The target is a DUF402 domain-containing protein from Bifidobacterium, possibly just one domain of it. The site is a set of strands and their neighboring loops, and the binder is a nanobody.

Target: MTRFDQTGVTLTKHQNNAALGVNILPDAEMRAYGFTDHVPEEWYLCRKVSEDGTTTLNLTIAKDGSDWVIDVLDEHFLQPYDYQGLLERNPDNGYARAVADECERQYRLLTEAGILTGWHEGMYV

Starting nanobody: QVQLQESGGGLVQPGGSLRLSCAASGLTFYIKIMSWYRQAPGKERELVATTSLNTDTIQYADSVKGRFTISRDNAKNTVSLQMNSLKPEDTAVYYCNLKLFRNGRVSEYWGQGTQVTVSS

Here is the predicted structure of the unmutated complex.
């Protein structure tokens, strides 16, 4: 059980990259992709990125275009999940590797949908 | 400045009901998770229920499943906790908690707490 080798918050370039951008599609297309706007001023996407469903990729986009954020979270402990730091310490961490692979898949899908810009294969792994 | 205001605590008989409410103000653009915690005298604070303000995801502590219901009004940044079938062991100070996530950082805020007492 190695999914929580590190308890501190680590800000990494992989969760915040100046080259990345987002596009807001028409409302129906955002909803069809899976975004919700339960907070009326924001589009929000939450995707499970671990087999046990406790680690999620979270993308929030301000509808006025002013900001966006991506965070990978451990929903069981309600804290950031730093898979990159875990893989740097132990490249054989299977849980963190699986999270990384699924995050890359989600970025690819978001890019193909025209929502994420500036991403390329292997950018964060 | 972020502030949390709880309300709705009180004294009830076993089997009774209460509804707690927590309103958040001063929020900025973040991923937002709101939770209820409770702390009985001499015990550690424990998670009771949690919800994301952004999704339909809800989690409950096993001890309250089926009796407590968390709900939210996202236009007002408010969550409520409906507590039914209350037991003496539910007696505690209940705290609203807000976690804001951005760029691998978490900011955490707590309300003042509201007392719930379940007693004959």
């Amino acid at each position: 059980m190695t999914r929580f080798d590190q308890t501190g918050v680590t800000l990494t370039k992989h969760q915040n990259n100046a080259a990345l951008g987002v596009n807001i599609l028409p409302d129906a297309e955002m909803r069809a992709y899976g975004f919700t706007d339960h907070v009326p001023e924001e589009w929000y996407l939450c995707r499970k990125v671990s087999e046990d469903g406790t680690t999620t990729l979270n993308l929030t986009i301000a509808k006025d275009g002013s900001d966006w954020v991506i965070d990978v979270l451990d929903e069981h402990f309600l804290q950031p999940y730093d898979y990159q730091g875990l893989l740097e310490r132990n490249p054989d961490n299977g849980y963190a590797r699986a999270v990384a692979d699924e995050c890359e898949r989600q970025y690819r899908l978001l890019t193909e949908a025209g929502i994420l810009t500036g991403w390329h294969e292997g950018m964060y792994v | 400045q972020v502030q949390l205001q709880e309300s709705g605590g009180g004294l009830v008989q076993p089997g009774g009901s209460l509804r707690l409410s927590c309103a958040a103000s001063g929020l900025t653009f973040y991923i937002k998770i709101m939770s209820w915690y409770r702390q009985a005298p001499g015990k550690e604070r424990e998670l009771v229920a949690t919800t994301s303000l952004n999704t339909d995801t809800i989690q409950y502590a096993d001890s309250v499943k089926g009796r407590f219901t968390i709900s939210r009004d996202n236009a007002k940044n408010t969550v409520s906790l409906q507590m039914n079938s209350l037991k003496p062991e539910d007696t505690a100070v209940y705290y609203c908690n807000l976690k804001l996530f951005r760029n691998g950082r978490v900011s955490e805020y707590w309300g003042q707490g509201t007392q719930v007492t379940v007693s004959s």

All structures here are computed, and each effect on binding reflects how a predicted interface was rated, with nothing measured. Numbering is sequential along each chain, with no antibody scheme. Swapped residues always belong to the binder, and the residues they touch to the target. Each mutant is built on and compared with the reference, the best design so far.

We begin with N54→V and T55→S in CDR2, where both original residues rest on target Y44. Introducing the pair leaves predicted affinity about unchanged. Valine and serine still meet Y44, so this contact seems to tolerate different small side chains.

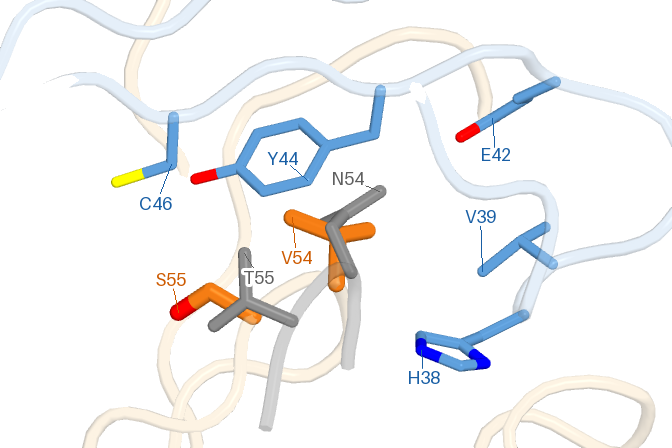
N54→V and T55→S near target Y44, with old side chains gray, new ones orange and target residues blue. Here and below, any dashes link polar atoms that lie close in one sampled model; the discussion ignores those that don't recur across predictions.

T28→K replaces a CDR1 threonine with no lasting target contact. Set against the reference, its predicted affinity comes out about even. The lysine only grazes E42. The pose shifts, with binder Y30 gaining V39 and Y44 while binder F29 loses I61 and W68, changes that may cancel.

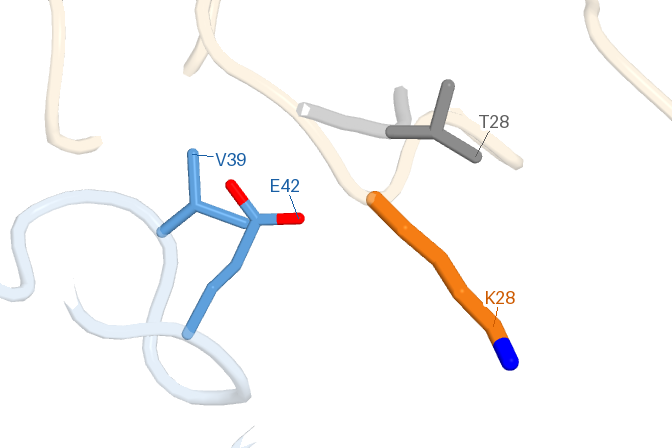
T28→K with target V39 and E42, the two binders overlaid.

In CDR3, N103→L alters a residue whose backbone hydrogen-bonds to D71. Its predicted binding is judged worse, and no reliable pose emerges. Leucine retains the same backbone, so the old contact does not explain this; perhaps these polar surroundings disfavor a greasy side chain.

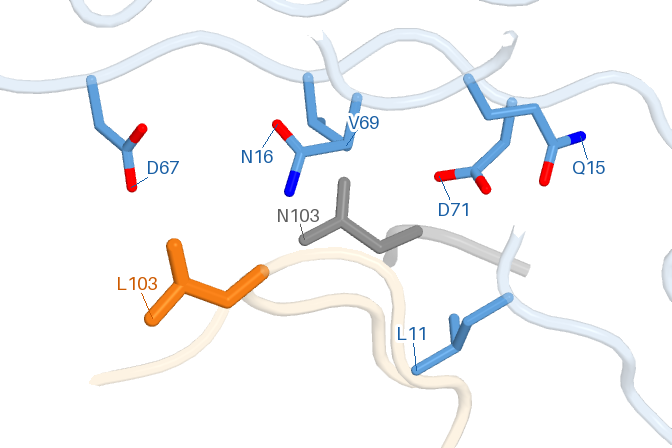
N103→L overlaid near target Q15, N16 and D71.

I31→F and T55→W enlarge two residues that lie against Y44, with I31 also touching N58. Introducing them leaves modelled affinity roughly where it was. Both keep Y44, while F31 reaches L73 and W55 reaches T36 and C46. Binder N74 loses V39, and the added bulk brings no evident net benefit.

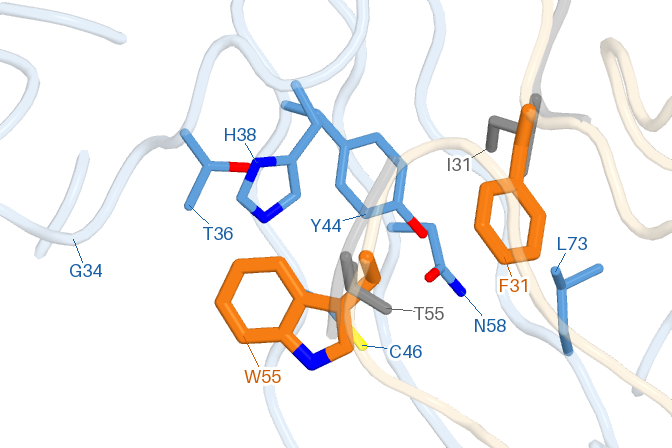
I31→F and T55→W among target T36, Y44, C46 and L73.

Next come S52→G, at a position with no stable contact, and N54→Q, beside Y44. Predicted affinity comes out ahead, and this mutant becomes the reference. Q54 keeps Y44, adds V39 and hydrogen-bonds to E42, while G52 stays out of contact. Glutamine's longer reach is a plausible cause, though glycine may help by loosening the loop.

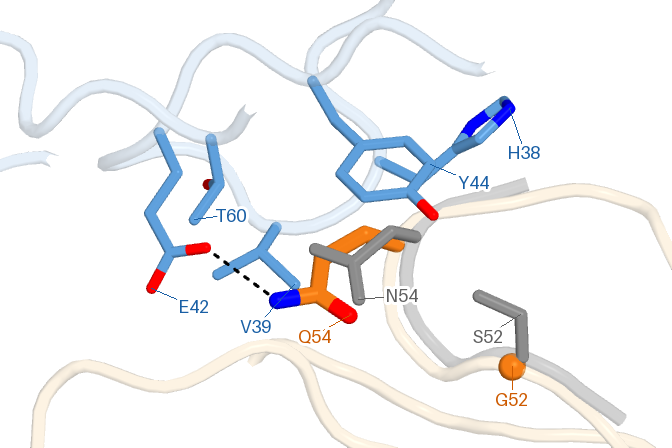
S52→G and N54→Q near target V39, E42 and Y44.

Q54→F puts a ring in place of the amide that touches V39, Y44 and E42. The computed verdict on binding is worse. The pose shifts, F54 lies against C46, K48 and T56, and binder F29 loses A62 and D67. The ring cannot supply the hydrogen bond to E42 and may be too bulky for the old spot.

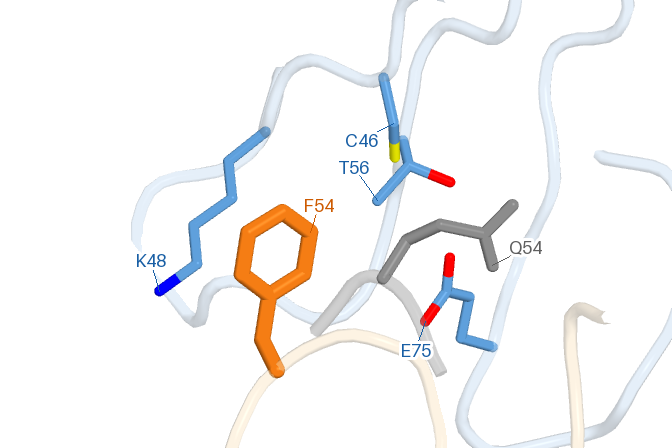
Q54→F with target C46, K48 and T56, the two binders overlaid.

F101→D changes the CDR3 residue nestled against L73, L78, Q79 and P80. Introducing it sharply lowers predicted affinity, leaving no dependable pose. A short, charged side chain probably cannot cover this largely hydrophobic patch, and burying it would mean stripping away its water.

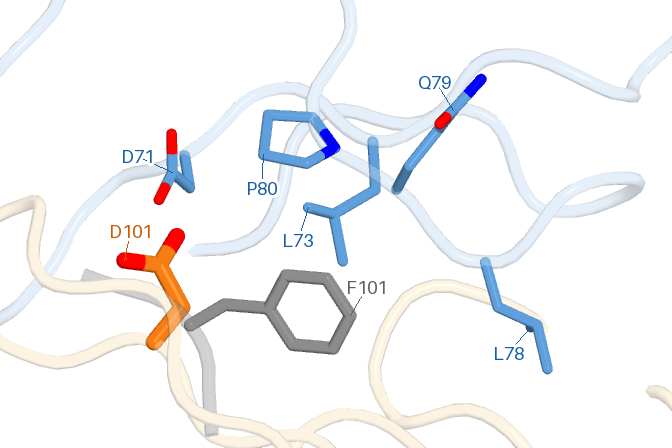
F101→D overlaid near target L73, L78, Q79 and P80.

I31→F now comes alone, replacing an isoleucine that touches Y44, N58 and V69. Its predicted affinity falls far behind the reference, and the binder cannot be placed with confidence. The same swap was tolerated alongside W55, before positions 52 and 54 changed, so room for a ring apparently depends on its neighbors.

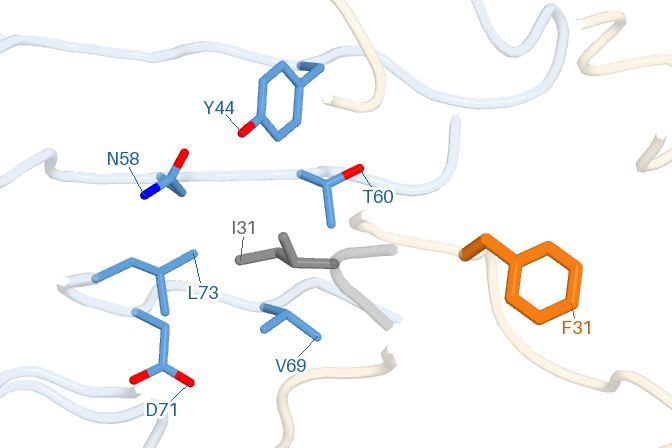
I31→F overlaid near target Y44, N58 and V69.

F29→N is paired with T55→M. F29 spreads over E42, T60, I61, A62, D67, W68 and V69, while T55 touches Y44. Predicted binding is judged better, and both swaps enter the reference. N29 touches only D67 and M55 keeps Y44, but binder T57 gains a hydrogen bond to E75 and binder R72 meets H38. The benefit may lie in this resettling, and neither swap can claim it alone.

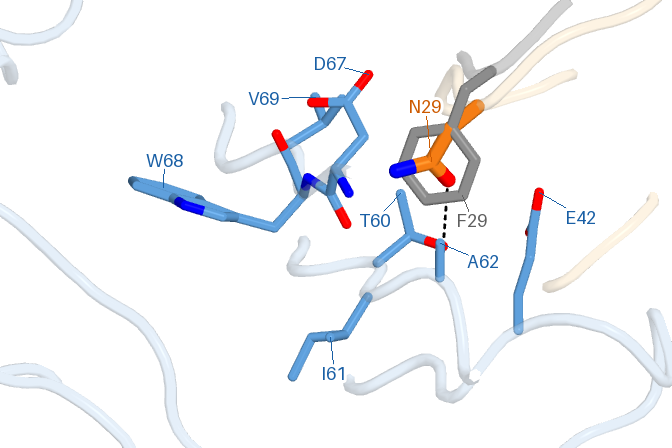
F29→N near target E42, T60, A62 and D67.

Consider T57→S with R102→H. T57 hydrogen-bonds to E75, while R102 forms a salt bridge with D67, lies against V69 and bonds to D71 through its backbone. Introducing both greatly reduces expected affinity. In a different pose, S57 merely brushes H76 and H102 hydrogen-bonds to E42. Shorter and mostly neutral, histidine is probably a poor partner for D67, though the serine may share the blame.

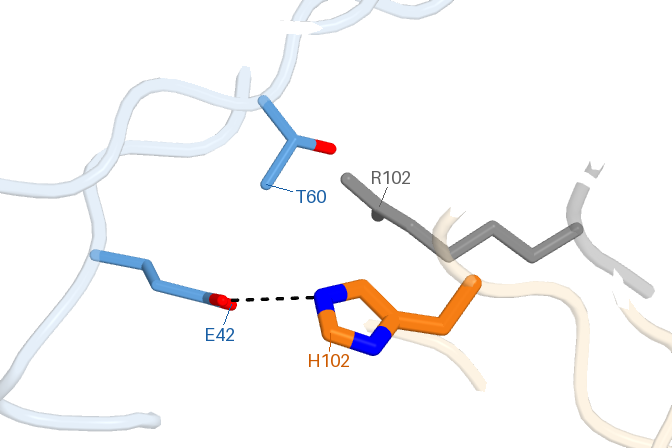
R102→H with target E42 and T60, the two binders overlaid.

R105→N changes a CDR3 arginine that only skims L11 and P80. Predicted affinity comes out ahead, making this the reference. N105 lightly touches H14, D71 and P80. Elsewhere, binder N29 gains E42 and A62, and binder R102 loses its backbone bond to D71. The faint local contacts explain little, so the effect may be indirect.

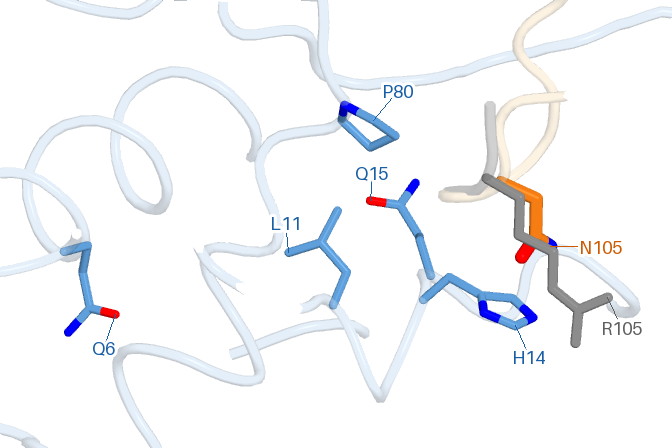
R105→N near target L11, H14 and P80.

I33→W enlarges a CDR1 residue resting on L78. Its predicted binding is judged about equivalent. Tryptophan keeps L78 and adds E75, while binder N29 gains a bond to the T60 backbone but loses E42, A62 and its bond to the D67 backbone. There seems to be room here, with little reward for filling it.

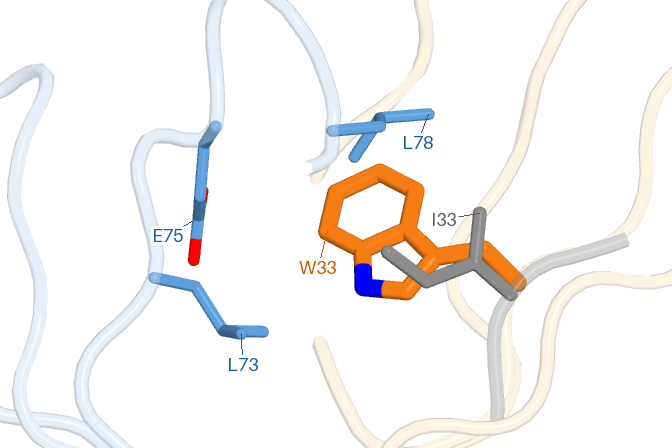
I33→W near target L73, E75 and L78.

N29→D alters the asparagine that touches E42 and A62 and hydrogen-bonds to T60 and the backbone of D67. Introducing it causes a large drop in predicted affinity. Aspartate barely reaches V69. Although similar in shape, it lacks the amide's hydrogen-bond donor, and its charge is probably repelled by target E42 and D67.

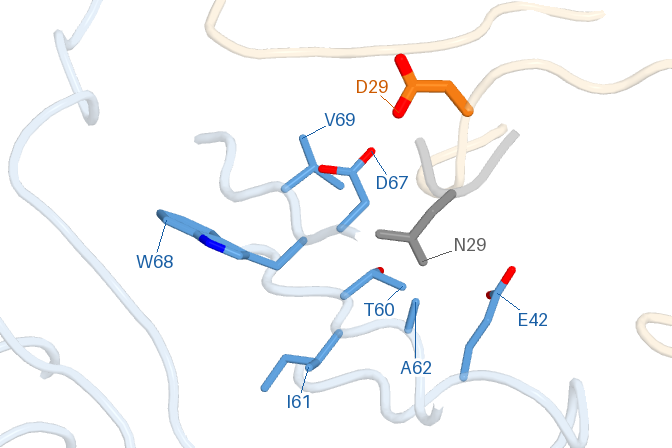
N29→D near target E42, T60, D67 and V69.

L53→F comes with Q54→N. L53 grazes H38 and V39, while Q54 touches V39, Y44 and T60 and bonds to E42. Modelled affinity comes out far behind. F53 lies against L73, E75 and L78, N54 keeps only Y44, and binder M55 loses Y44. The ring may pull CDR2 out of place, but its effect cannot be separated from shortening residue 54.

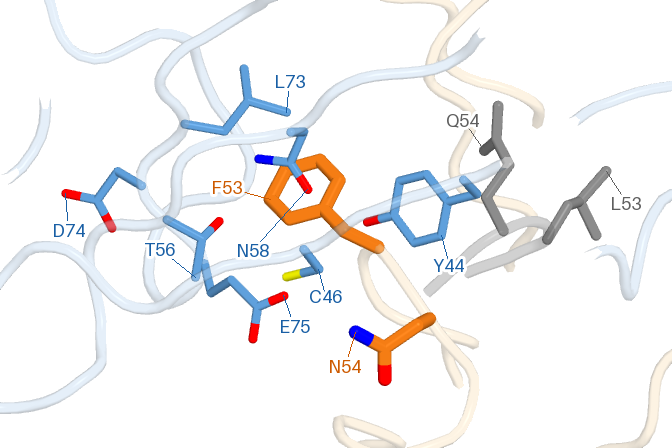
L53→F and Q54→N with target Y44, L73 and E75, the two binders overlaid.

N29→P with Q54→N changes both amides beside E42 and T60. Predicted binding is judged much worse. P29 sits against T60, A62 and D67 without hydrogen bonds, while N54 keeps E42 and Y44 but loses V39 and T60. Proline has no donor and constrains the backbone, a likely cost, though either swap could be responsible.

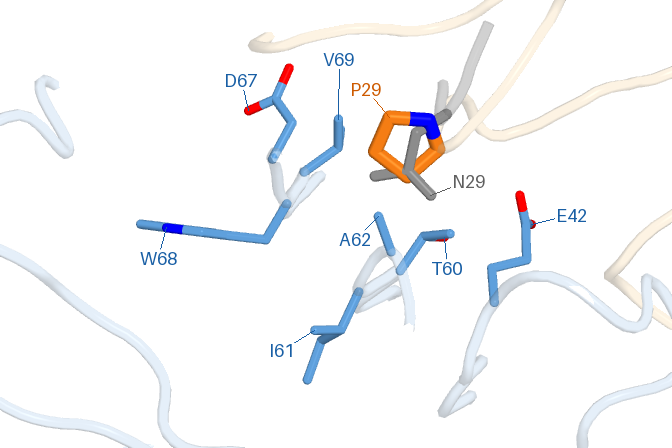
N29→P near target T60, A62 and D67.

I33→M and L53→G replace a residue resting on L78 and one in glancing contact with H38 and V39. Introducing them strongly decreases computed affinity. The binder adopts another pose, with M33 on H76 and G53 making no stable contact. Consecutive glycines at 52 and 53 may leave CDR2 too floppy, although methionine could also contribute.

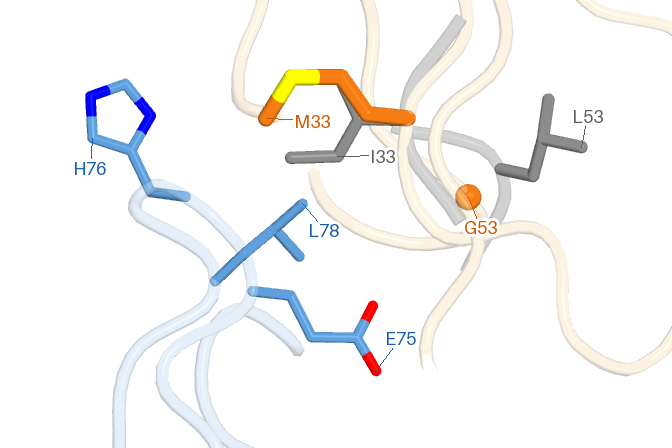
I33→M and L53→G with target H76 and L78, the two binders overlaid.

K32→R exchanges the CDR1 lysine that forms a salt bridge with E42. Its predicted affinity comes out behind. The bridge survives, but binder N29 loses E42 and A62, and binder T57 loses its bond to E75. Arginine's broader tip may disturb its neighbors, so conserving charge need not conserve the fit.

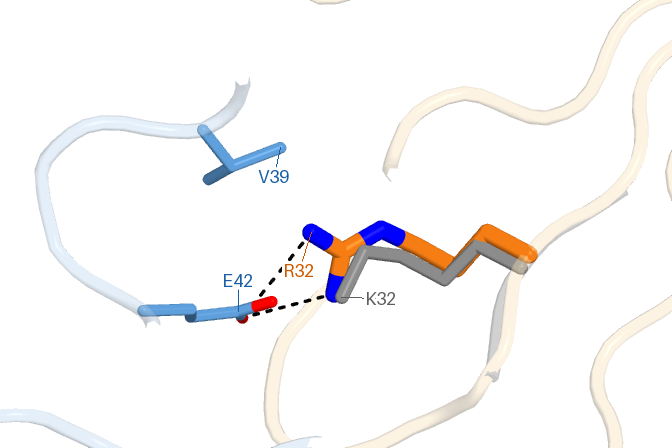
K32→R near target V39 and E42.

N103→D and N105→D add negative charge to CDR3, where N103 hydrogen-bonds to N17 and N105 skims H14, D71 and P80. Predicted binding is judged about the same, so the reference stands. D103 keeps the bond to N17 and D105 bonds to H14. This polar edge seems to accept small hydrogen-bonding side chains, charged or neutral.

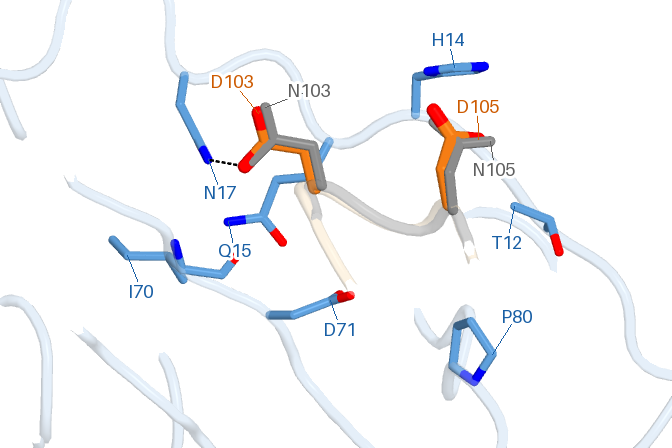
N103→D and N105→D near target H14, N17 and D71.

The best design overall carries F29→N, S52→G, N54→Q, T55→M and R105→N. Its interface is modelled with confidence, and it is predicted to bind far better than the starting nanobody.

Final nanobody: QVQLQESGGGLVQPGGSLRLSCAASGLTNYIKIMSWYRQAPGKERELVATTGLQMDTIQYADSVKGRFTISRDNAKNTVSLQMNSLKPEDTAVYYCNLKLFRNGNVSEYWGQGTQVTVSS

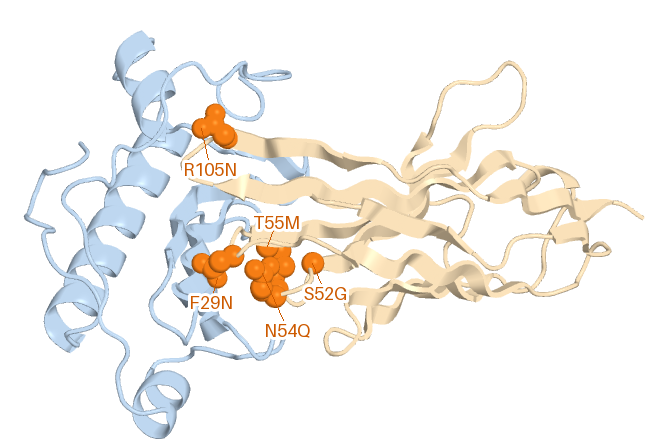
The final complex, with the target pale blue, the binder pale orange and side chains that differ from the start as orange spheres.

What does this target want? The predictions favor hydrophobic cover for its patch around L73, L78 and P80, supplied by binder F101 with support from I33 and V106. Around target E42, T60 and D67, they favor hydrogen-bond donors and well-fitted positive charges: asparagine at binder position 29, lysine at 32, glutamine at 54 and arginine at 102. The evidence for choosing asparagine, glutamine and arginine rests partly on paired swaps. Isoleucine is the safer choice at 31, position 55 accepts varied side chains against target Y44, and small polar residues suit 103 and 105.

The predictions argue against aspartate at 29 or 101, leucine at 103, arginine at 32, and phenylalanine at 54 or, on its own, at 31. They also suggest caution with proline at 29 and with replacing L53, each tried only alongside another swap.